# Mutational analysis of an antibody Fv modelled against an actinomycete acyl-CoA dehydrogenase

The target was a sequence assigned to an acyl-CoA dehydrogenase from Actinomycetes, possibly a single domain of the protein. The site examined combined helices rich in aliphatic and aromatic residues with loops bearing several acidic side chains.

Target sequence: MSPTESQVNDAEVIELTAEQGAALFDQTARAYMKMSGPEFLELWNAGKFDDTDWDDIPGLAEVAIALPFALR

The binder was an antibody Fv, made of the variable domains of a heavy chain (HC) and a light chain (LC).

Starting sequences: VH: EVQLVQSGAEVKKPGESLKISCKGSGYTFTDYNLAWVRQMPGKGLEWMGMILPKFGTHRYSPSFQGQVTISADKSITTAYLQWSSLKASDTAMYYCARNSKSLDFSLDYWGQGTLVTVSS VL: DIVMTQTPLSSPVTLGQPASISCRSSQSLRISEGVSALSWLQQRPGQPPRLLIYKASNRASGVPDRFSGSGAGTDFTLKISRVEAEDVGVYYCMQSLQMPFTFGGGTKVEIK

Modelled complex:
Amino acid sequence: MSPTESQVNDAEVIELTAEQGAALFDQTARAYMKMSGPEFLELWNAGKFDDTDWDDIPGLAEVAIALPFALR
Amino acid sequence: EVQLVQSGAEVKKPGESLKISCKGSGYTFTDYNLAWVRQMPGKGLEWMGMILPKFGTHRYSPSFQGQVTISADKSITTAYLQWSSLKASDTAMYYCARNSKSLDFSLDYWGQGTLVTVSS
Amino acid sequence: DIVMTQTPLSSPVTLGQPASISCRSSQSLRISEGVSALSWLQQRPGQPPRLLIYKASNRASGVPDRFSGSGAGTDFTLKISRVEAEDVGVYYCMQSLQMPFTFGGGTKVEIK
């Protein structure tokens, strides 16, 4: 179930498959930071954000909080 | 001031259902993931799983998959942990904890705990 | 799952003396160069856990400077420079590199 399609019910939580988790992450990175999930992950792993307050870069916090769900 | 306030202690019998709560305040609830942690009497800490309220998704530790349900209600900034049928082995202290906005997702704020006792 | 091994199991310490707690992971916890997904928690008797150290060496807000963390990769240490009565409790390391997040078995610090 796509996060853009099913994020309507505040009381309901949906367990995502590994593929759906990666898709959520990719959609989030594209929506909030104008890059793909894999592109964001490359920057993340390279230390791009190591000394960054997430609130200082638009969209970073939104993508970062989804990252654990993409990493299976 | 960030606070995680959990529902009160529970005394239950095997086979009964239970839903315990964790209410977050003093921060934007949907900006953070929230975890549940079990501590059996006299034992260490066990990570049960995590929820991301912003996108309505969760992940369980394999040890707890199928054993509990983690959920949240964003409108009242509350996360839940529930059992459909309790066992005596579910007797434990249950904590909610917030994942930080840090690269390591450390657990920076903890609830006071909810003691669940399941006995015949 | 990443296995976290703590030593010692129990650390009786004379008041005012240092304590040192070791945590070893079954695989590297490195997120990026210089950053490890390792935190330390303190649990005083009858209380919930409290974050002491995150990213291996950063003190959390309100944590006294007698607590310090060090290490990278697979070997980490928590040090208390001078143990005070209020430091009695169980200390846990936690890895948060990958799910399921896992804890060490705990180290009990007590005054002898």

Residues are numbered sequentially along each chain, not by an antibody convention. None of the variants was made or assayed, so all structures and effects on binding are computed predictions. Each step introduced one mutation into the running best and was judged against it. The first running best was the starting design, which could not be placed reliably on the target.

## Step 1: HC T30P

HC T30P, in CDR-H1, was predicted to be harmless but brought no advantage, and it was not kept. Proline removes a hydroxyl and restricts the backbone. Neither version had a dependable binding geometry, so the result could not be traced to contacts.

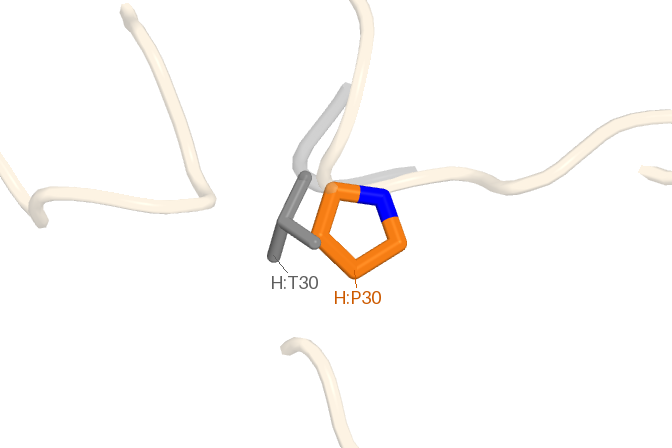
HC T30P, with the old side chain in gray and the new in orange; target residues, blue in close-ups, are too distant to be drawn here. Dashes in these pictures mark polar contacts in a single prediction; the discussion ignores those that don't recur across predictions.

## Step 2: HC S102D

Predicted affinity was lower with HC S102D, in CDR-H3, and the serine was retained. An added carboxylate may be unwelcome near an acidic target, but this remained conjecture because the complex was uncertain with either residue.

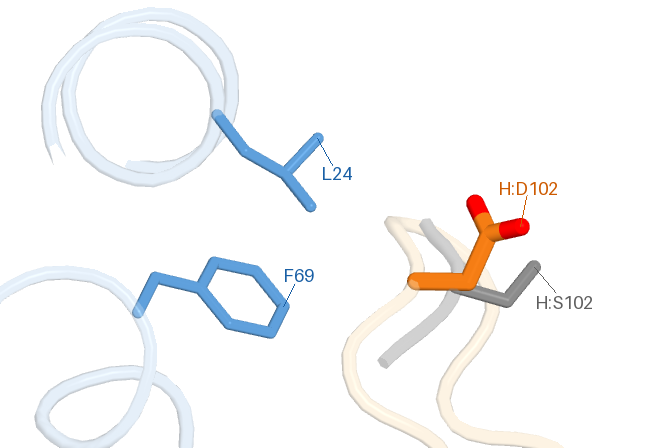
HC S102D with target L24 and F69, the old binder superposed on the new pose.

## Step 3: HC L52Y

The CDR-H2 mutation HC L52Y left predicted affinity about the same and was set aside. Exchanging an aliphatic side chain for a larger phenolic one did not settle the Fv into a defined orientation, leaving no trustworthy contacts to compare.

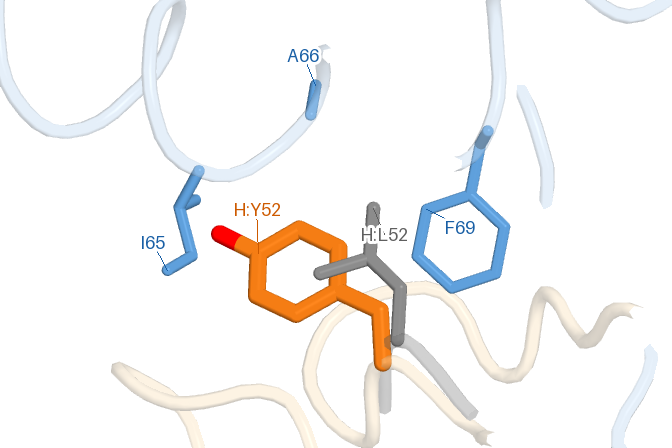
HC L52Y with target I65, A66 and F69.

## Step 4: HC I51F

At the neighbouring position, HC I51F was predicted to be harmful and was discarded. This residue commonly faces partly into the heavy domain, where a phenyl ring could distort the base of CDR-H2. The models were too uncertain to support an explanation at the interface.

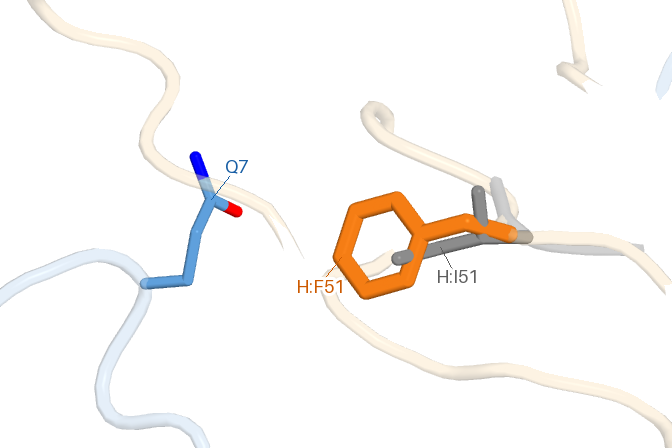
HC I51F with target Q7, the old binder overlaid on the new pose.

## Step 5: HC K101V

HC K101V lowered predicted affinity, so the starting design remained the running best. The mutation replaced a long, cationic CDR-H3 side chain with a short, branched, neutral one. Loss of either charge or reach could have mattered, although neither complex was defined well enough to tell.

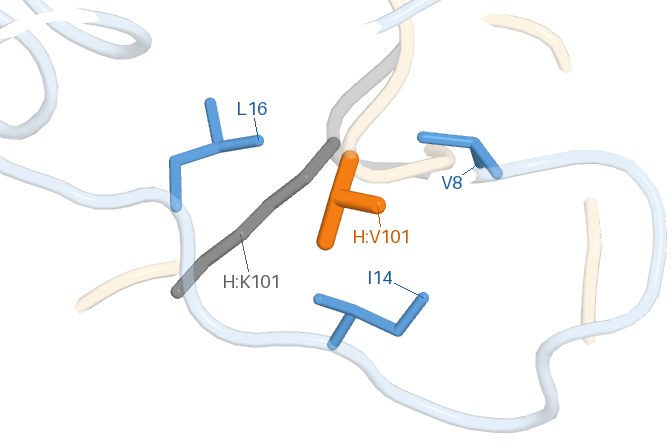
HC K101V with target V8, I14 and L16, the old binder superposed on the new pose.

## Step 6: LC V35L

No appreciable change in predicted affinity followed LC V35L, in CDR-L1, and valine stayed. Leucine added a methylene group while preserving hydrophobic character, and the placement of the Fv remained unresolved.

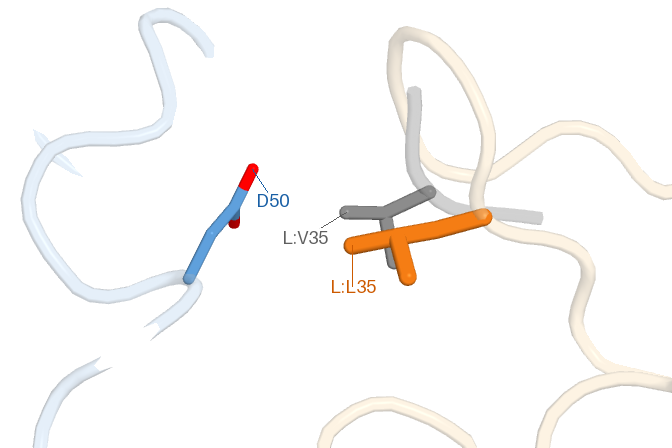
LC V35L with target D50.

## Step 7: HC S102G

HC S102G was predicted to be harmless, without a gain that warranted keeping it. Again, no reliable contacts were available. Taken with HC S102D, the result suggested that this background could spare the serine hydroxyl more easily than it could accept an acidic side chain.

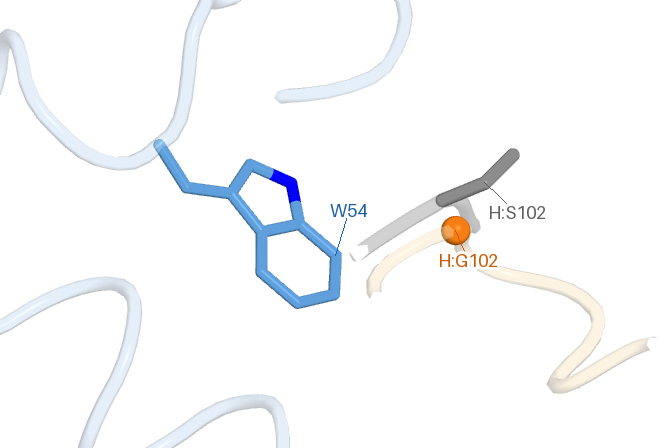
HC S102G with target W54.

## Step 8: HC K101R

Predicted affinity was far higher with HC K101R, which became the running best. Whereas the lysine design had no dependable placement, HC R101 lay against target W54 and formed a salt bridge with target D55.

Both residues are positively charged, so charge alone was an unlikely explanation. Arginine ends in a flat guanidinium group that can rest on an indole ring while donating hydrogen bonds to a carboxylate. Adjacent tryptophan and aspartate residues offer just this combination, which plausibly anchored CDR-H3.

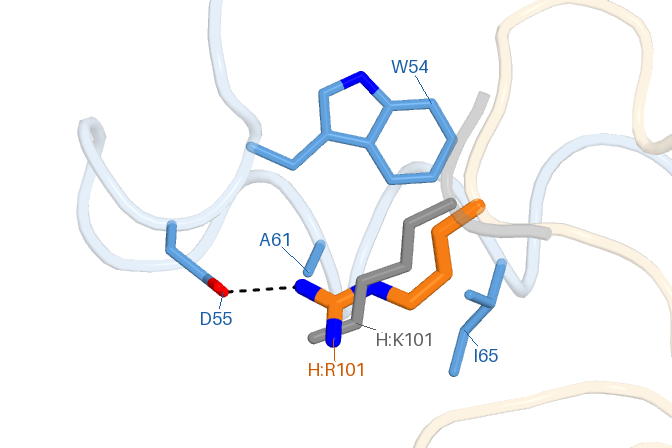
HC K101R with target W54, D55, A61 and I65.

## Step 9: HC L103Y

HC L103Y, also in CDR-H3, made little difference to predicted affinity and was not carried forward. Leucine had contacted target W44 and D50. Tyrosine kept those contacts, reached target G47 and F49, and hydrogen-bonded to the backbone of W44, F49 and D50.

Elsewhere, HC K54 met target I65, and LC K55 gained salt bridges with target D50 and D51. However, HC T57 lost contact with target L24, and LC S32 lost its hydrogen bond to target D50. These losses, and the cost of desolvating polar groups, may have offset the gains.

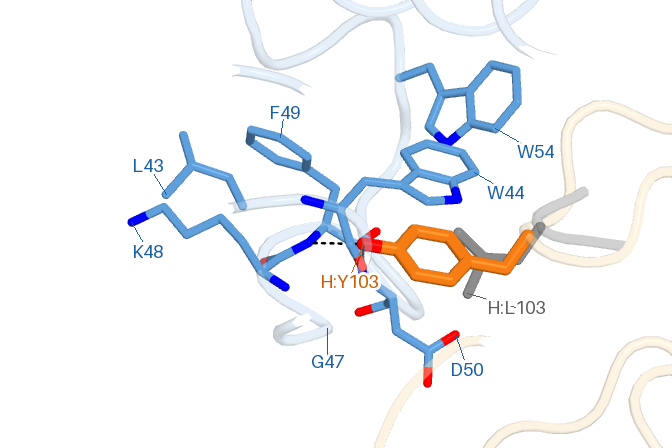
HC L103Y with target residues including W44, G47, F49 and D50.

## Step 10: HC T57V

The CDR-H2 mutation HC T57V was predicted to be helpful and joined HC K101R in the running best. Threonine had rested against target L24 and F69; valine touched both and also target L16. Nearby, HC H58 gained main-chain hydrogen bonds with target I14 and L16, and HC R59 came against L16.

Valine has nearly the shape of threonine, with a methyl in place of the hydroxyl. Removing a polar group from this hydrophobic patch probably allowed CDR-H2 to pair more closely with the target backbone.

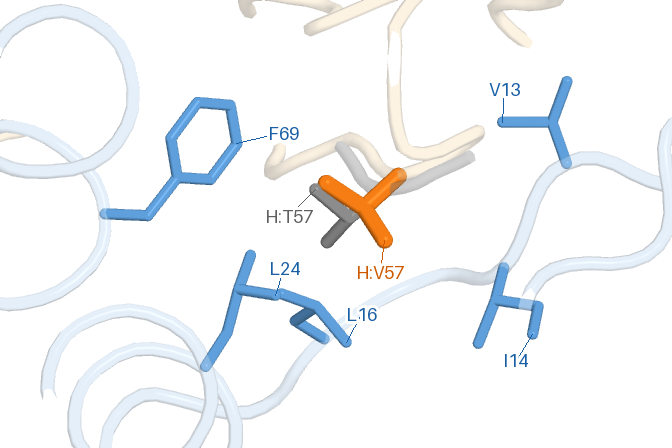
HC T57V with target V13, I14, L16, L24 and F69.

## Step 11: HC M50D

HC M50D was predicted to be very harmful and was rejected. Methionine, at the start of CDR-H2, had covered target P68 and F69, whereas aspartate only grazed F69. HC R59 gained packing and a backbone hydrogen bond at target P68 but left target L16 and A18. HC H58 lost its main-chain bond to target L16, while HC K54 gained contact with target I65.

A short, charged side chain facing a nonpolar surface probably paid twice, by surrendering hydrophobic contact and by shedding water without a compensating partner.

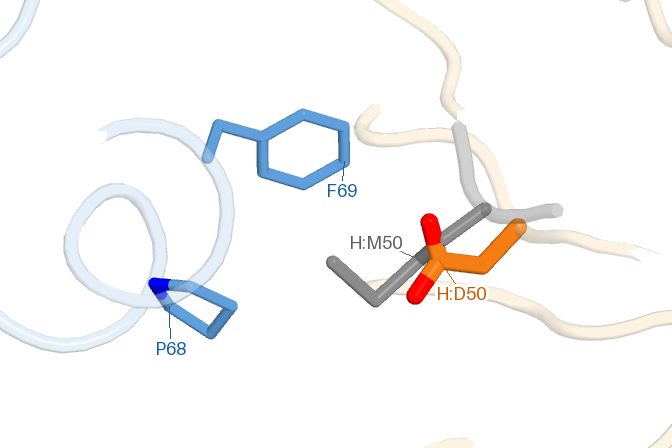
HC M50D with target P68 and F69.

## Step 12: HC R101F

Predicted affinity fell sharply with HC R101F, and arginine was retained. Its contact with target W54 and salt bridge to target D55 gave way to a complex that could no longer be modelled with confidence. Phenylalanine offered a flat face without charge, lysine charge without a flat face, and valine neither, suggesting that the position needed both.

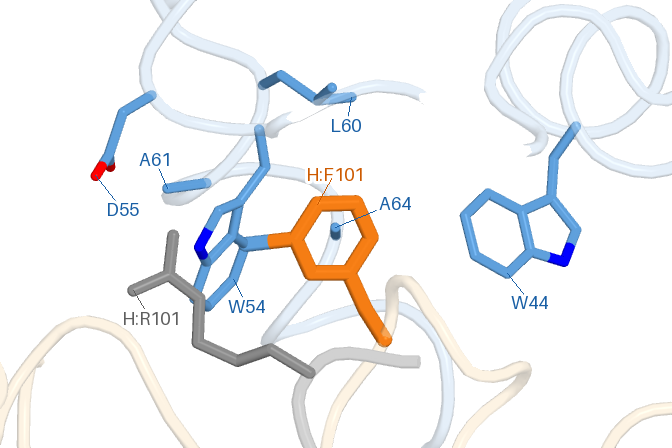
HC R101F with target residues including W44, W54, D55 and A61.

## Step 13: HC F105R

HC F105R, in CDR-H3, gave lower predicted affinity and was dropped. Phenylalanine had nestled among target W44, W54, A64 and P68. Arginine kept the P68 contact and hydrogen-bonded to the A64 backbone, but no longer engaged either tryptophan.

HC N33 gained contact with target F69, while HC K54 parted from target E62, HC F55 parted from target Y32, and HC H58 lost its main-chain bond to target I14. The new hydrogen bond apparently could not repay the loss of an aromatic ring from a hydrophobic pocket.

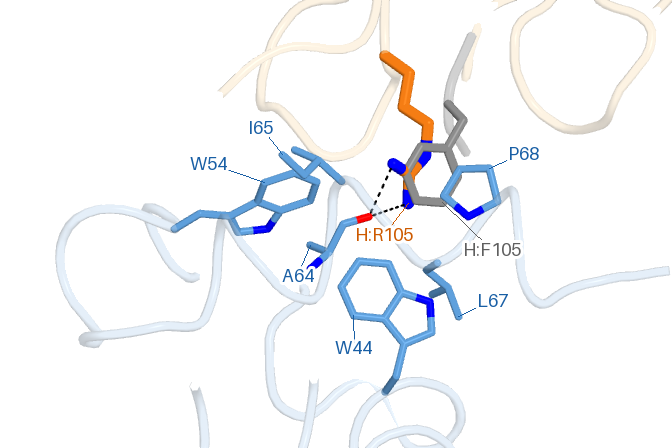
HC F105R with target W44, W54, A64, I65, L67 and P68.

## Step 14: HC H58V

With HC H58V, in CDR-H2, predicted affinity was higher, and the mutation entered the running best. Histidine had touched target V13, I14 and E15. Valine touched only V13 and E15 and preserved the main-chain bonds to target I14 and L16.

The contacts alone did not explain the improvement. One possibility is that β-branched valine, which favors an extended backbone, stabilized the conformation needed for strand-like pairing.

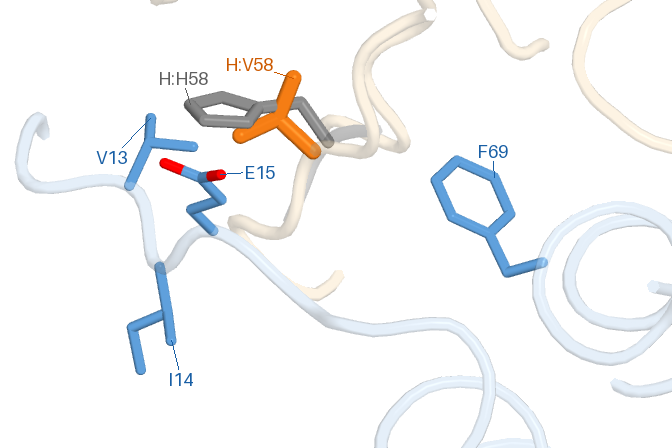
HC H58V with target V13, I14, E15 and F69.

## Step 15: HC V57A

HC V57A was predicted to be harmless, though no better, so valine remained. Alanine kept the contact with target L16 but no longer reached target L24 or F69. Meanwhile, HC F55 met target P3 and T4, and HC A72 formed a main-chain hydrogen bond with target A11.

These additions may have compensated for the smaller side chain. Across threonine, valine and alanine, nonpolar character seemed to matter more than bulk.

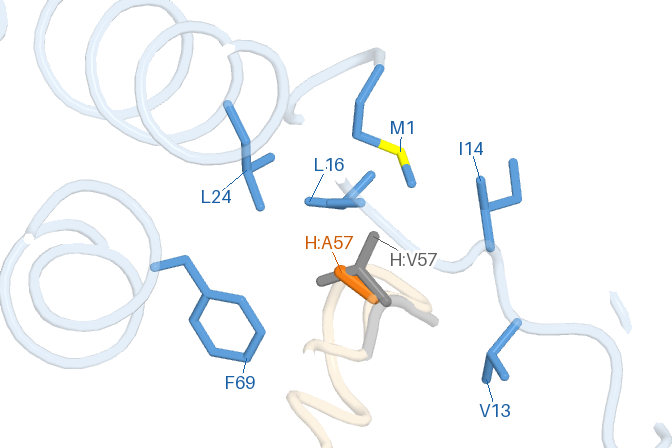
HC V57A with target residues including L16, L24 and F69.

## The design carrying HC T57V/H58V/K101R

The best design overall carried HC T57V/H58V/K101R. Its predicted affinity was far higher than that of the start, and its interface was modelled with confidence.

Final sequences: VH: EVQLVQSGAEVKKPGESLKISCKGSGYTFTDYNLAWVRQMPGKGLEWMGMILPKFGVVRYSPSFQGQVTISADKSITTAYLQWSSLKASDTAMYYCARNSRSLDFSLDYWGQGTLVTVSS VL: DIVMTQTPLSSPVTLGQPASISCRSSQSLRISEGVSALSWLQQRPGQPPRLLIYKASNRASGVPDRFSGSGAGTDFTLKISRVEAEDVGVYYCMQSLQMPFTFGGGTKVEIK

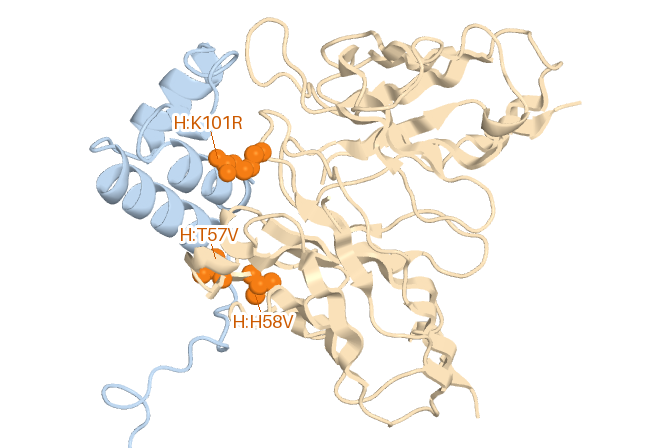
The whole final complex, with the target in pale blue, the binder in pale orange and the side chains of HC T57V/H58V/K101R as orange spheres.

## What the predictions favored

In CDR-H3, the predictions favored arginine at HC 101, against target W54 and D55, and phenylalanine at HC 105, in the pocket lined by target W44 and W54. HC 103 accepted leucine or tyrosine, with no net benefit from the extra contacts of the latter.

In CDR-H2, they favored a hydrophobic residue such as methionine at HC 50, over target P68 and F69. A small nonpolar residue at HC 57 and valine at HC 58 suited backbone pairing with target I14 and L16.

Other modelled contacts completed the interface, although their individual contributions were not established. HC L52 lay against target I65, A66 and F69, HC F55 against target L24, T28 and Y32, and HC R59 against target L16 to A18 and F69. LC S32 hydrogen-bonded to target D50, while LC Q98 and M99 engaged the target's C-terminal end.

The changes most clearly disfavored were replacing arginine at HC 101, even with lysine, and introducing charge at the hydrophobic contacts made by HC 50 and HC 105.